Student: The target is a bacterial UPF0175 family protein, with the sequence MPLKKIELSFPSEVLEMLATTYQDNADVIKEAAVLELYREGKISSGKAAEMLGMDRFEFIKYAGKKGIPFIRITPEELEEEVRLLEKI

The starting minibinder is MKLLKKIFDYLFKKNNLKDYKKIFDKLAENPKYFKAYDKLVKVIAGDLEKMYIFFERQKEKTKDMDEEASLNELSMLAAMFIYFRAKIKKQ

Here is the predicted structure of the unmutated complex.
Amino acid sequence: MPLKKIELSFPSEVLEMLATTYQDNADVIKEAAVLELYREGKISSGKAAEMLGMDRFEFIKYAGKKGIPFIRITPEELEEEVRLLEKI
Amino acid sequence: MKLLKKIFDYLFKKNNLKDYKKIFDKLAENPKYFKAYDKLVKVIAGDLEKMYIFFERQKEKTKDMDEEASLNELSMLAAMFIYFRAKIKKQ
Repeated sequence: MPLKKIELSFPSEVLEMLATTYQDNADVIKEAAVLELYREGKISSGKAAEMLGMDRFEFIKYAGKKGIPFIRITPEELEEEVRLLEKI
Repeated sequence: MKLLKKIFDYLFKKNNLKDYKKIFDKLAENPKYFKAYDKLVKVIAGDLEKMYIFFERQKEKTKDMDEEASLNELSMLAAMFIYFRAKIKKQ
């Protein structure tokens, strides 16, 4: 739980691409890092939401918009599992 | 059967299932998800051994994840099973 700060340098073009009216670049970068940890399965949705100061339900919707589904198994994968279970 | 107990204990301790209902309602509108979960429920409902095998297989697929994150993923699958089982029973 200890917080640690780092200082990063980027080309100005990259910082311009990250810029938003309602978030500074540090918040955008932190958000991207937490999303990537969640995508990789290194943290749960609950932990990711906590790290970003978000409600867990809102984080799940947000991650979904970024292409990270809340249930990772696809319908095709589920049907494959069913076929396997039917044989036993 | 320790895995199944662990998954469901995690689900009921850590999750408010009412908050997830809106997400599950949206998923159920997708025919591919509805059909897949309908089939899964029919195969494993009332068959504890098959249910155990299903979740053991999903645990293996998440073996490279952090343990708590893996358990969270498995509990979401369990929540979907509960949701679809209840939805199918009312038809």

Tutor: The structures here are generated by a model, and every effect on binding is predicted from them rather than measured.

Student: Is L27V/K61R likely to make the binder stickier toward the target?

Tutor: Yes, likely stickier. In binder helix 4, K61 forms a salt bridge with target E81. Arginine keeps it and also pairs with target E77, perhaps because its broad charged tip can span both acids. In helix 2, L27 only grazes target I71, and valine makes no steady contact. This candidate cannot separate the mutations' effects, and both enter the baseline.

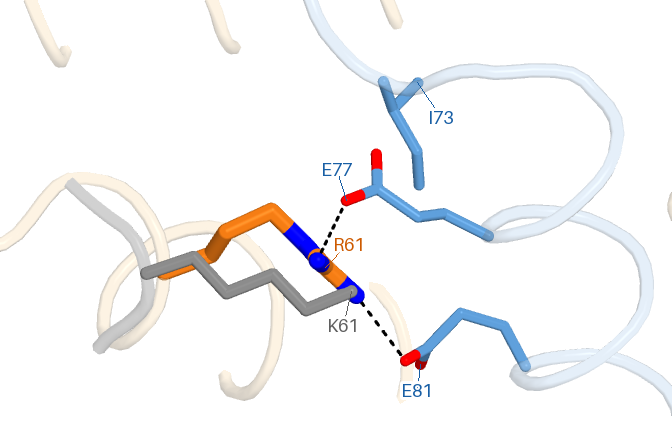
K61R near target I73, E77 and E81, with the old side chain gray, the new one orange and target residues blue. Throughout, dashed lines are the polar contacts of just the one model drawn; the description keeps to bonds found in a majority of the models.

Student: Can I order K14H/F54L without worrying about losing binding?

Tutor: No, binding likely drops. Binder loop position 14 hardly reaches target R56 as either residue. F54, in helix 4, rests against target L78, E81 and L85, whereas leucine touches only E81. Losing that hydrophobic coverage is a plausible cause, though K14H may contribute. The baseline stays.

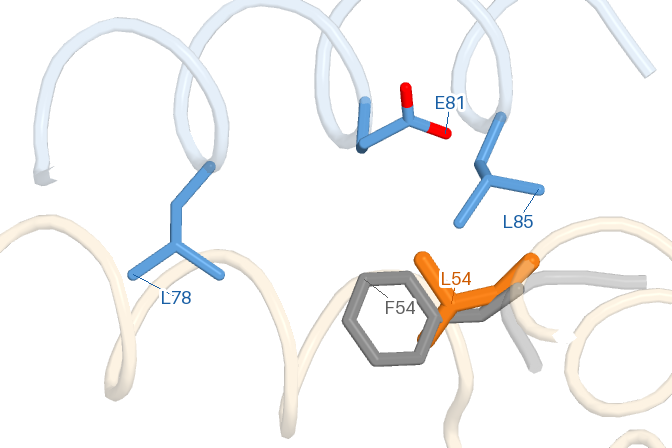
F54L beside target L78, E81 and L85.

Student: Would swapping the baseline for D66S/E73K improve our hit against the target?

Tutor: No, a predicted setback. In the binder loop before helix 5, serine keeps D66's backbone hydrogen bond to target G41 and adds bonds to the backbone of G41 and K42. In helix 5, E73 has a salt bridge with target R72 and a hydrogen bond to its backbone. Lysine loses both and puts positive charge beside the arginine, so I suspect that mutation more.

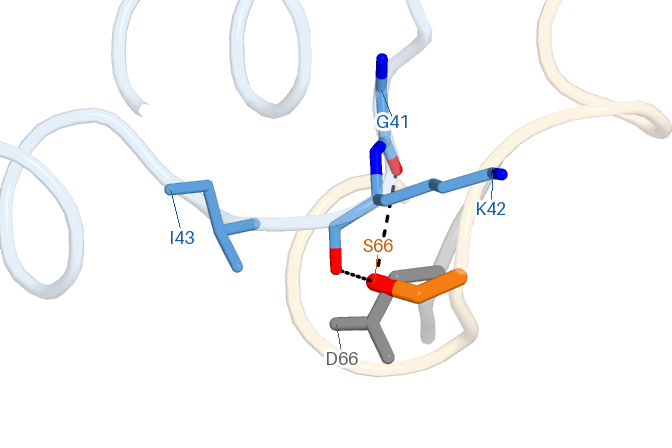
D66S beside target G41, K42 and I43.

Student: Does the binder bind the target better with N15H/K50Q?

Tutor: No, it is predicted to bind worse. Binder loop residue N15 hydrogen-bonds to target R56, which histidine scarcely contacts. In helix 4, glutamine preserves K50's packing and hydrogen bond with target L85. The lost bond to R56 might matter, as might the lost charge at 50, but neither mutation is isolated.

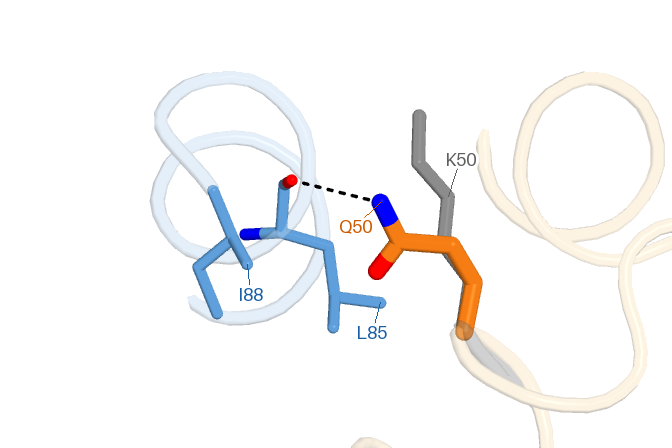
K50Q near target L85 and I88.

Student: Is D66S alone likely to make the binder stickier?

Tutor: No, likely unchanged, so we keep D66. Serine retains the bond to target G41 and adds one to the backbone of target K42. The G41 bond joins backbone to backbone, which may explain why the side chain can vary. This also points to E73K as the trouble in the earlier pair.

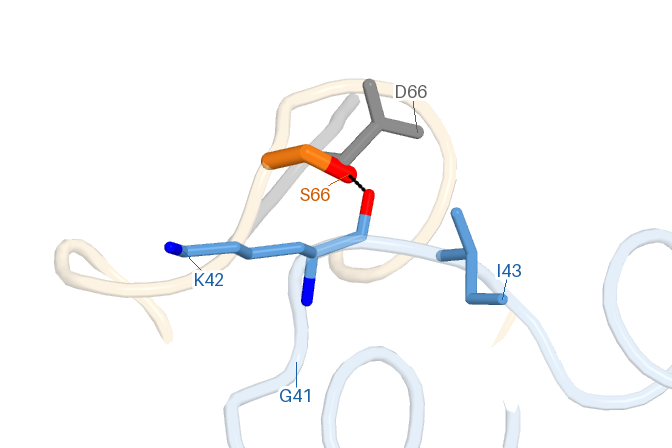
D66S on its own, with target G41, K42 and I43.

Student: Can I order R61K without risking binding?

Tutor: No, binding likely drops. Restoring lysine in binder helix 4 keeps the salt bridge to target E81 but gives up the packing and salt bridge with target E77. Since V27 is still present, this isolates arginine's benefit and suggests that positive charge works best here when it reaches both glutamates. R61 stays.

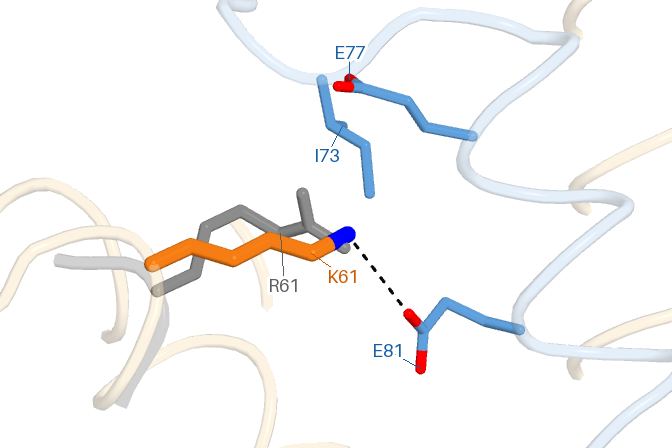
R61K near target I73, E77 and E81.

Student: Would replacing the baseline with K35R improve our hit?

Tutor: No, it's predicted to be a lateral change. Position 35, in binder helix 3, only brushes target E79 with either side chain. Arginine forms no new salt bridge here, which probably explains why it offers no advantage.

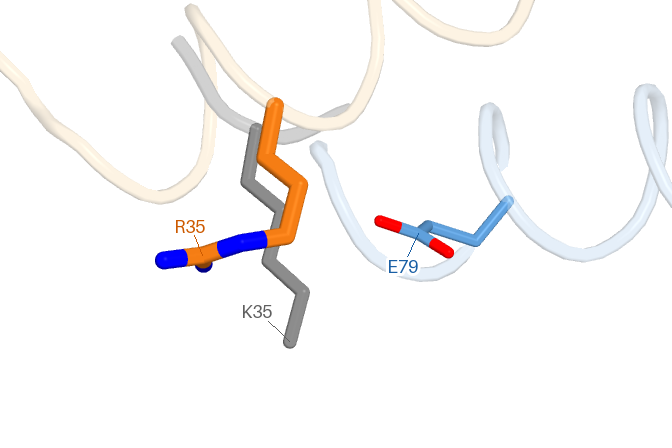
K35R near target E79.

Student: Does the binder bind better with E73F?

Tutor: No, worse in the prediction. Phenylalanine in binder helix 5 still lies against target R72, but cannot make glutamate's salt bridge or its hydrogen bond to the backbone. Together with the lysine result, this suggests that R72 wants an acidic partner and that packing alone is insufficient.

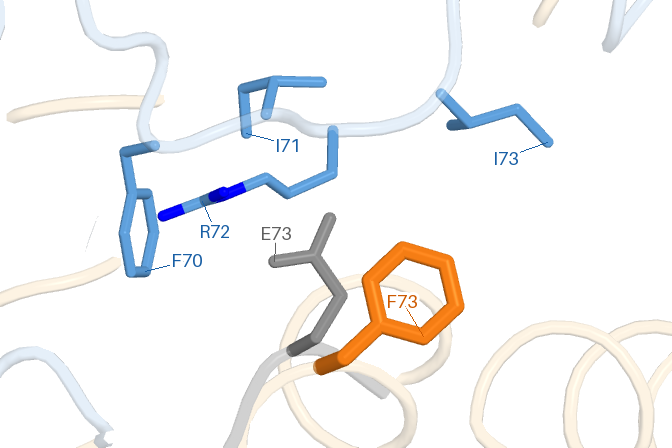
E73F among target F70, I71, R72 and I73.

Student: Is Y20M likely to make the binder stickier?

Tutor: No, likely unchanged. Y20, in binder helix 2, sits against target F57 and I60, while methionine only skims I60. Binder K22 picks up contact with F57 and may compensate, but the contacts don't clearly explain the tolerance. We keep tyrosine.

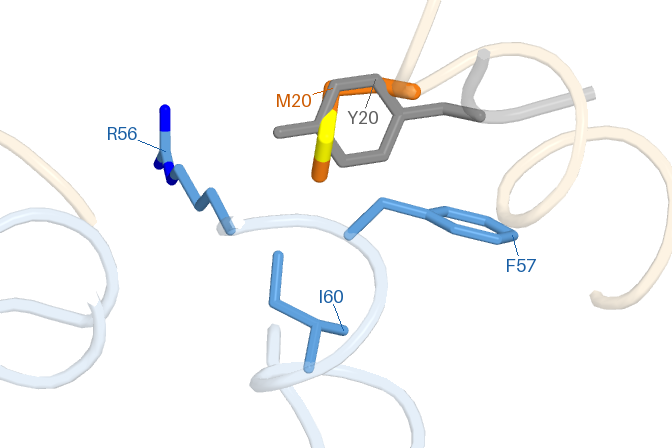
Y20M near target R56, F57 and I60.

Student: Can I order Y33L/F54M without worrying about binding?

Tutor: No, binding likely drops. In binder helix 3, leucine maintains Y33's contact with target P75. In helix 4, methionine keeps contact with target E81 but loses L78 and L85, just as leucine did at 54. That repetition suggests the phenyl ring matters, although both replacements come with a second mutation.

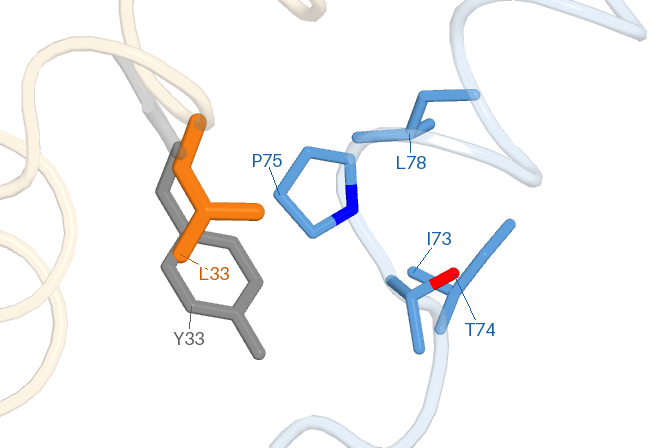
Y33L near target I73, T74, P75 and L78.

Student: Would swapping the baseline for Y20T/M80K improve our hit?

Tutor: No, a large predicted setback, and the model cannot place the binder with confidence. In the baseline, binder Y20 covers target F57 and I60, and M80 in helix 5 lies on target F70 and I71. Threonine is much shorter than tyrosine, and lysine would bring charge to a hydrophobic patch. The tolerance of Y20M makes me suspect M80K, but threonine could also be harmful, and there are no reliable new contacts to consult.

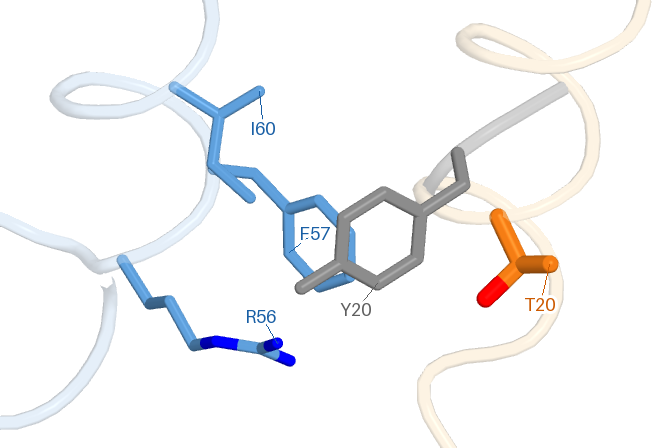
Y20T with target R56, F57 and I60.

Student: Does the binder bind better with L40V?

Tutor: No, it is expected to bind about the same. L40, in binder helix 3, touches target V82, and valine touches both V82 and L78. Meanwhile, binder V43 loses target V82 and binder I44 loses target L85. The hydrophobic packing seems to shift without a net gain, so L40 stays.

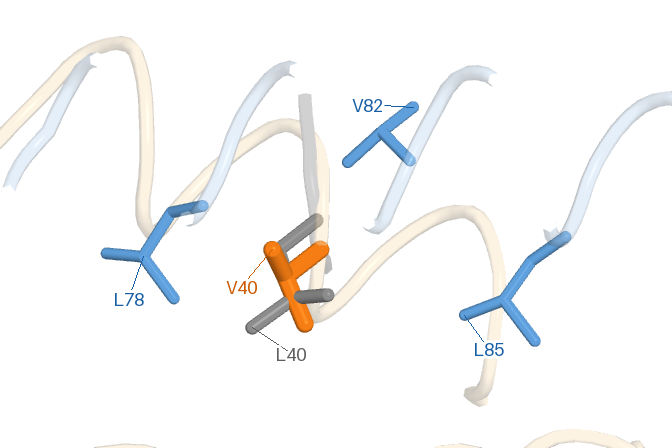
L40V beside target L78, V82 and L85.

Student: Is L77I likely to make the binder stickier?

Tutor: No, likely unchanged. L77, in binder helix 5, makes only glancing contact with target I71 and I73, while isoleucine settles against I73. In the same helix, binder A69 and N72 lose their contacts with target S44 and S45, possibly offsetting the gain. We keep leucine.

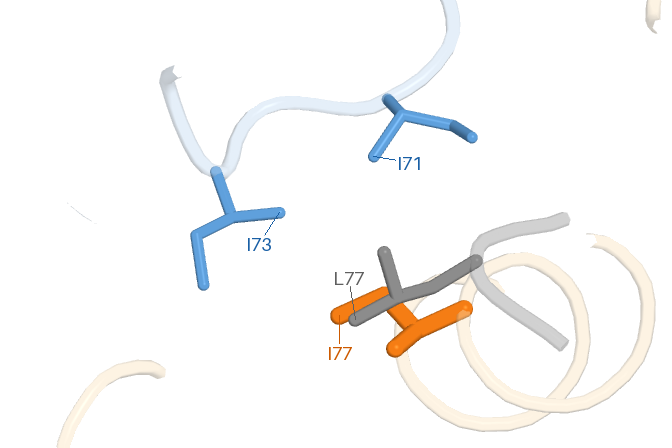
L77I near target I71 and I73.

Student: Can I order Y33F/A69G without losing binding?

Tutor: No, binding likely drops. Phenylalanine at binder position 33 keeps target P75 and adds T74. A69, in helix 5, nestles against target I43 and S44, but glycine barely reaches S44. Nearby, binder D66 loses target G41 and K42, and binder E68 loses its hydrogen bond to S44. Glycine removes a methyl group and tends to loosen helices, making it the likelier cause, though it isn't isolated.

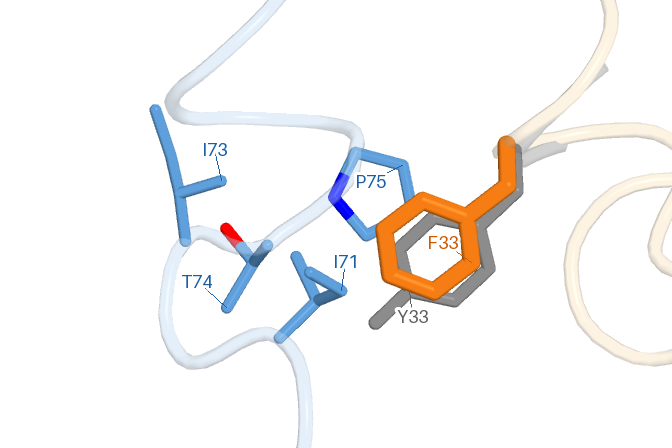
Y33F near target I71, I73, T74 and P75.

Student: Would replacing the baseline with N15D improve our hit?

Tutor: No, the prediction is a lateral change. In the binder loop, N15's hydrogen bond to target R56 becomes a salt bridge. Charged groups pay more to shed water, which may cancel the added attraction. N15 stays.

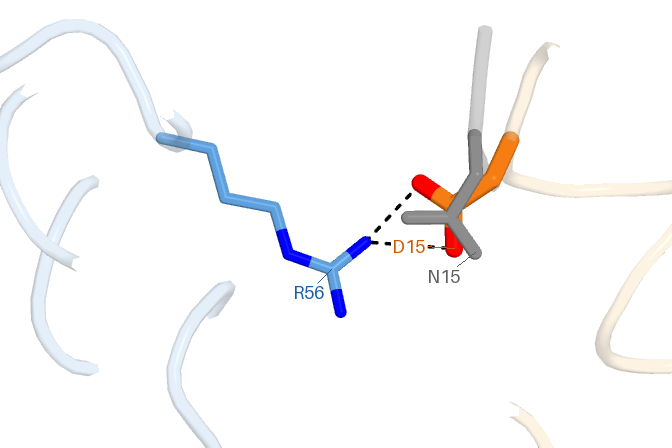
N15D beside target R56.

Student: Does the binder bind better with N72D?

Tutor: Yes, it is predicted to bind better. N72, in binder helix 5, rests on target S44 and hydrogen-bonds to S45. Aspartate keeps both contacts and adds a hydrogen bond to the S45 backbone and a salt bridge with target R56. Target S45 begins a helix, where exposed backbone NH groups welcome negative charge, so the acid probably suits both partners. This apparently outweighs some lost contact between binder E68 and A69 and target S44. N72D joins the baseline.

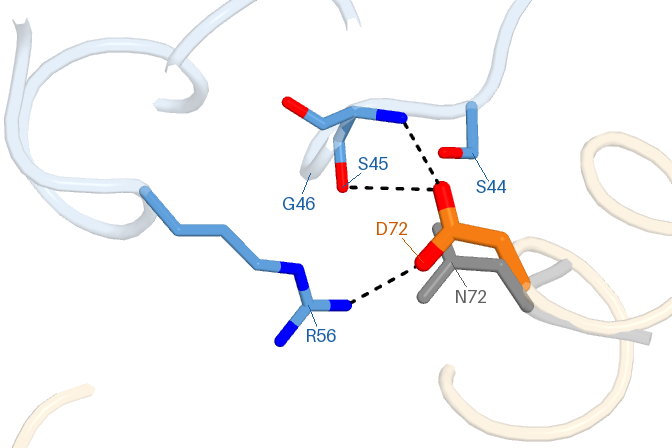
N72D among target S44, S45, G46 and R56.

Student: Which design comes out best overall?

Tutor: The one carrying L27V/K61R/N72D. It has a confidently modelled interface and is predicted to bind far better than the start. Its sequence is MKLLKKIFDYLFKKNNLKDYKKIFDKVAENPKYFKAYDKLVKVIAGDLEKMYIFFERQKERTKDMDEEASLDELSMLAAMFIYFRAKIKKQ

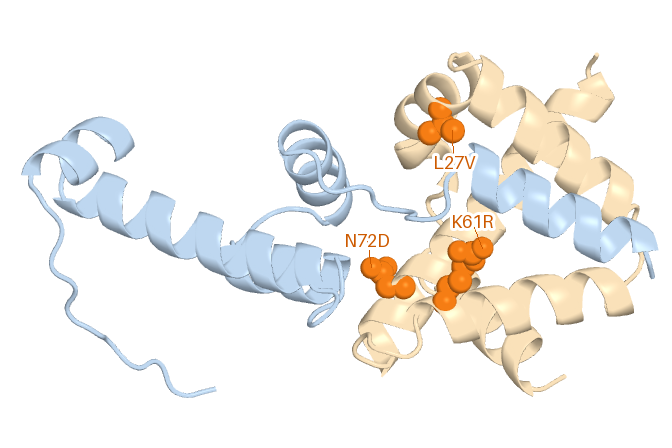
The final complex, with the target pale blue, the binder pale orange and side chains that differ from the start as orange spheres.

Student: What does this target want from a binder?

Tutor: The predictions favor well-placed charges around hydrophobic packing. The clearest evidence is for arginine at binder 61, spanning target E77 and E81, aspartate at binder 72, meeting target S45 and R56, and glutamate at binder 73, facing target R72.

With less certainty, since the evidence comes from paired mutations, they favor binder F54 against target L78 and L85, hydrophobic M80 against target F70 and I71, and small, helix-friendly A69 beside target I43. Binder positions 15, 20, 35, 40, 66 and 77 each tolerate a substitution without predicted gain.

They argue against lysine or phenylalanine at binder 73 and a return to lysine at 61, and more tentatively against losing the ring at 54, glycine at 69 or charge at 80. A new contact alone is no promise of better predicted binding, so check what its neighbours give up.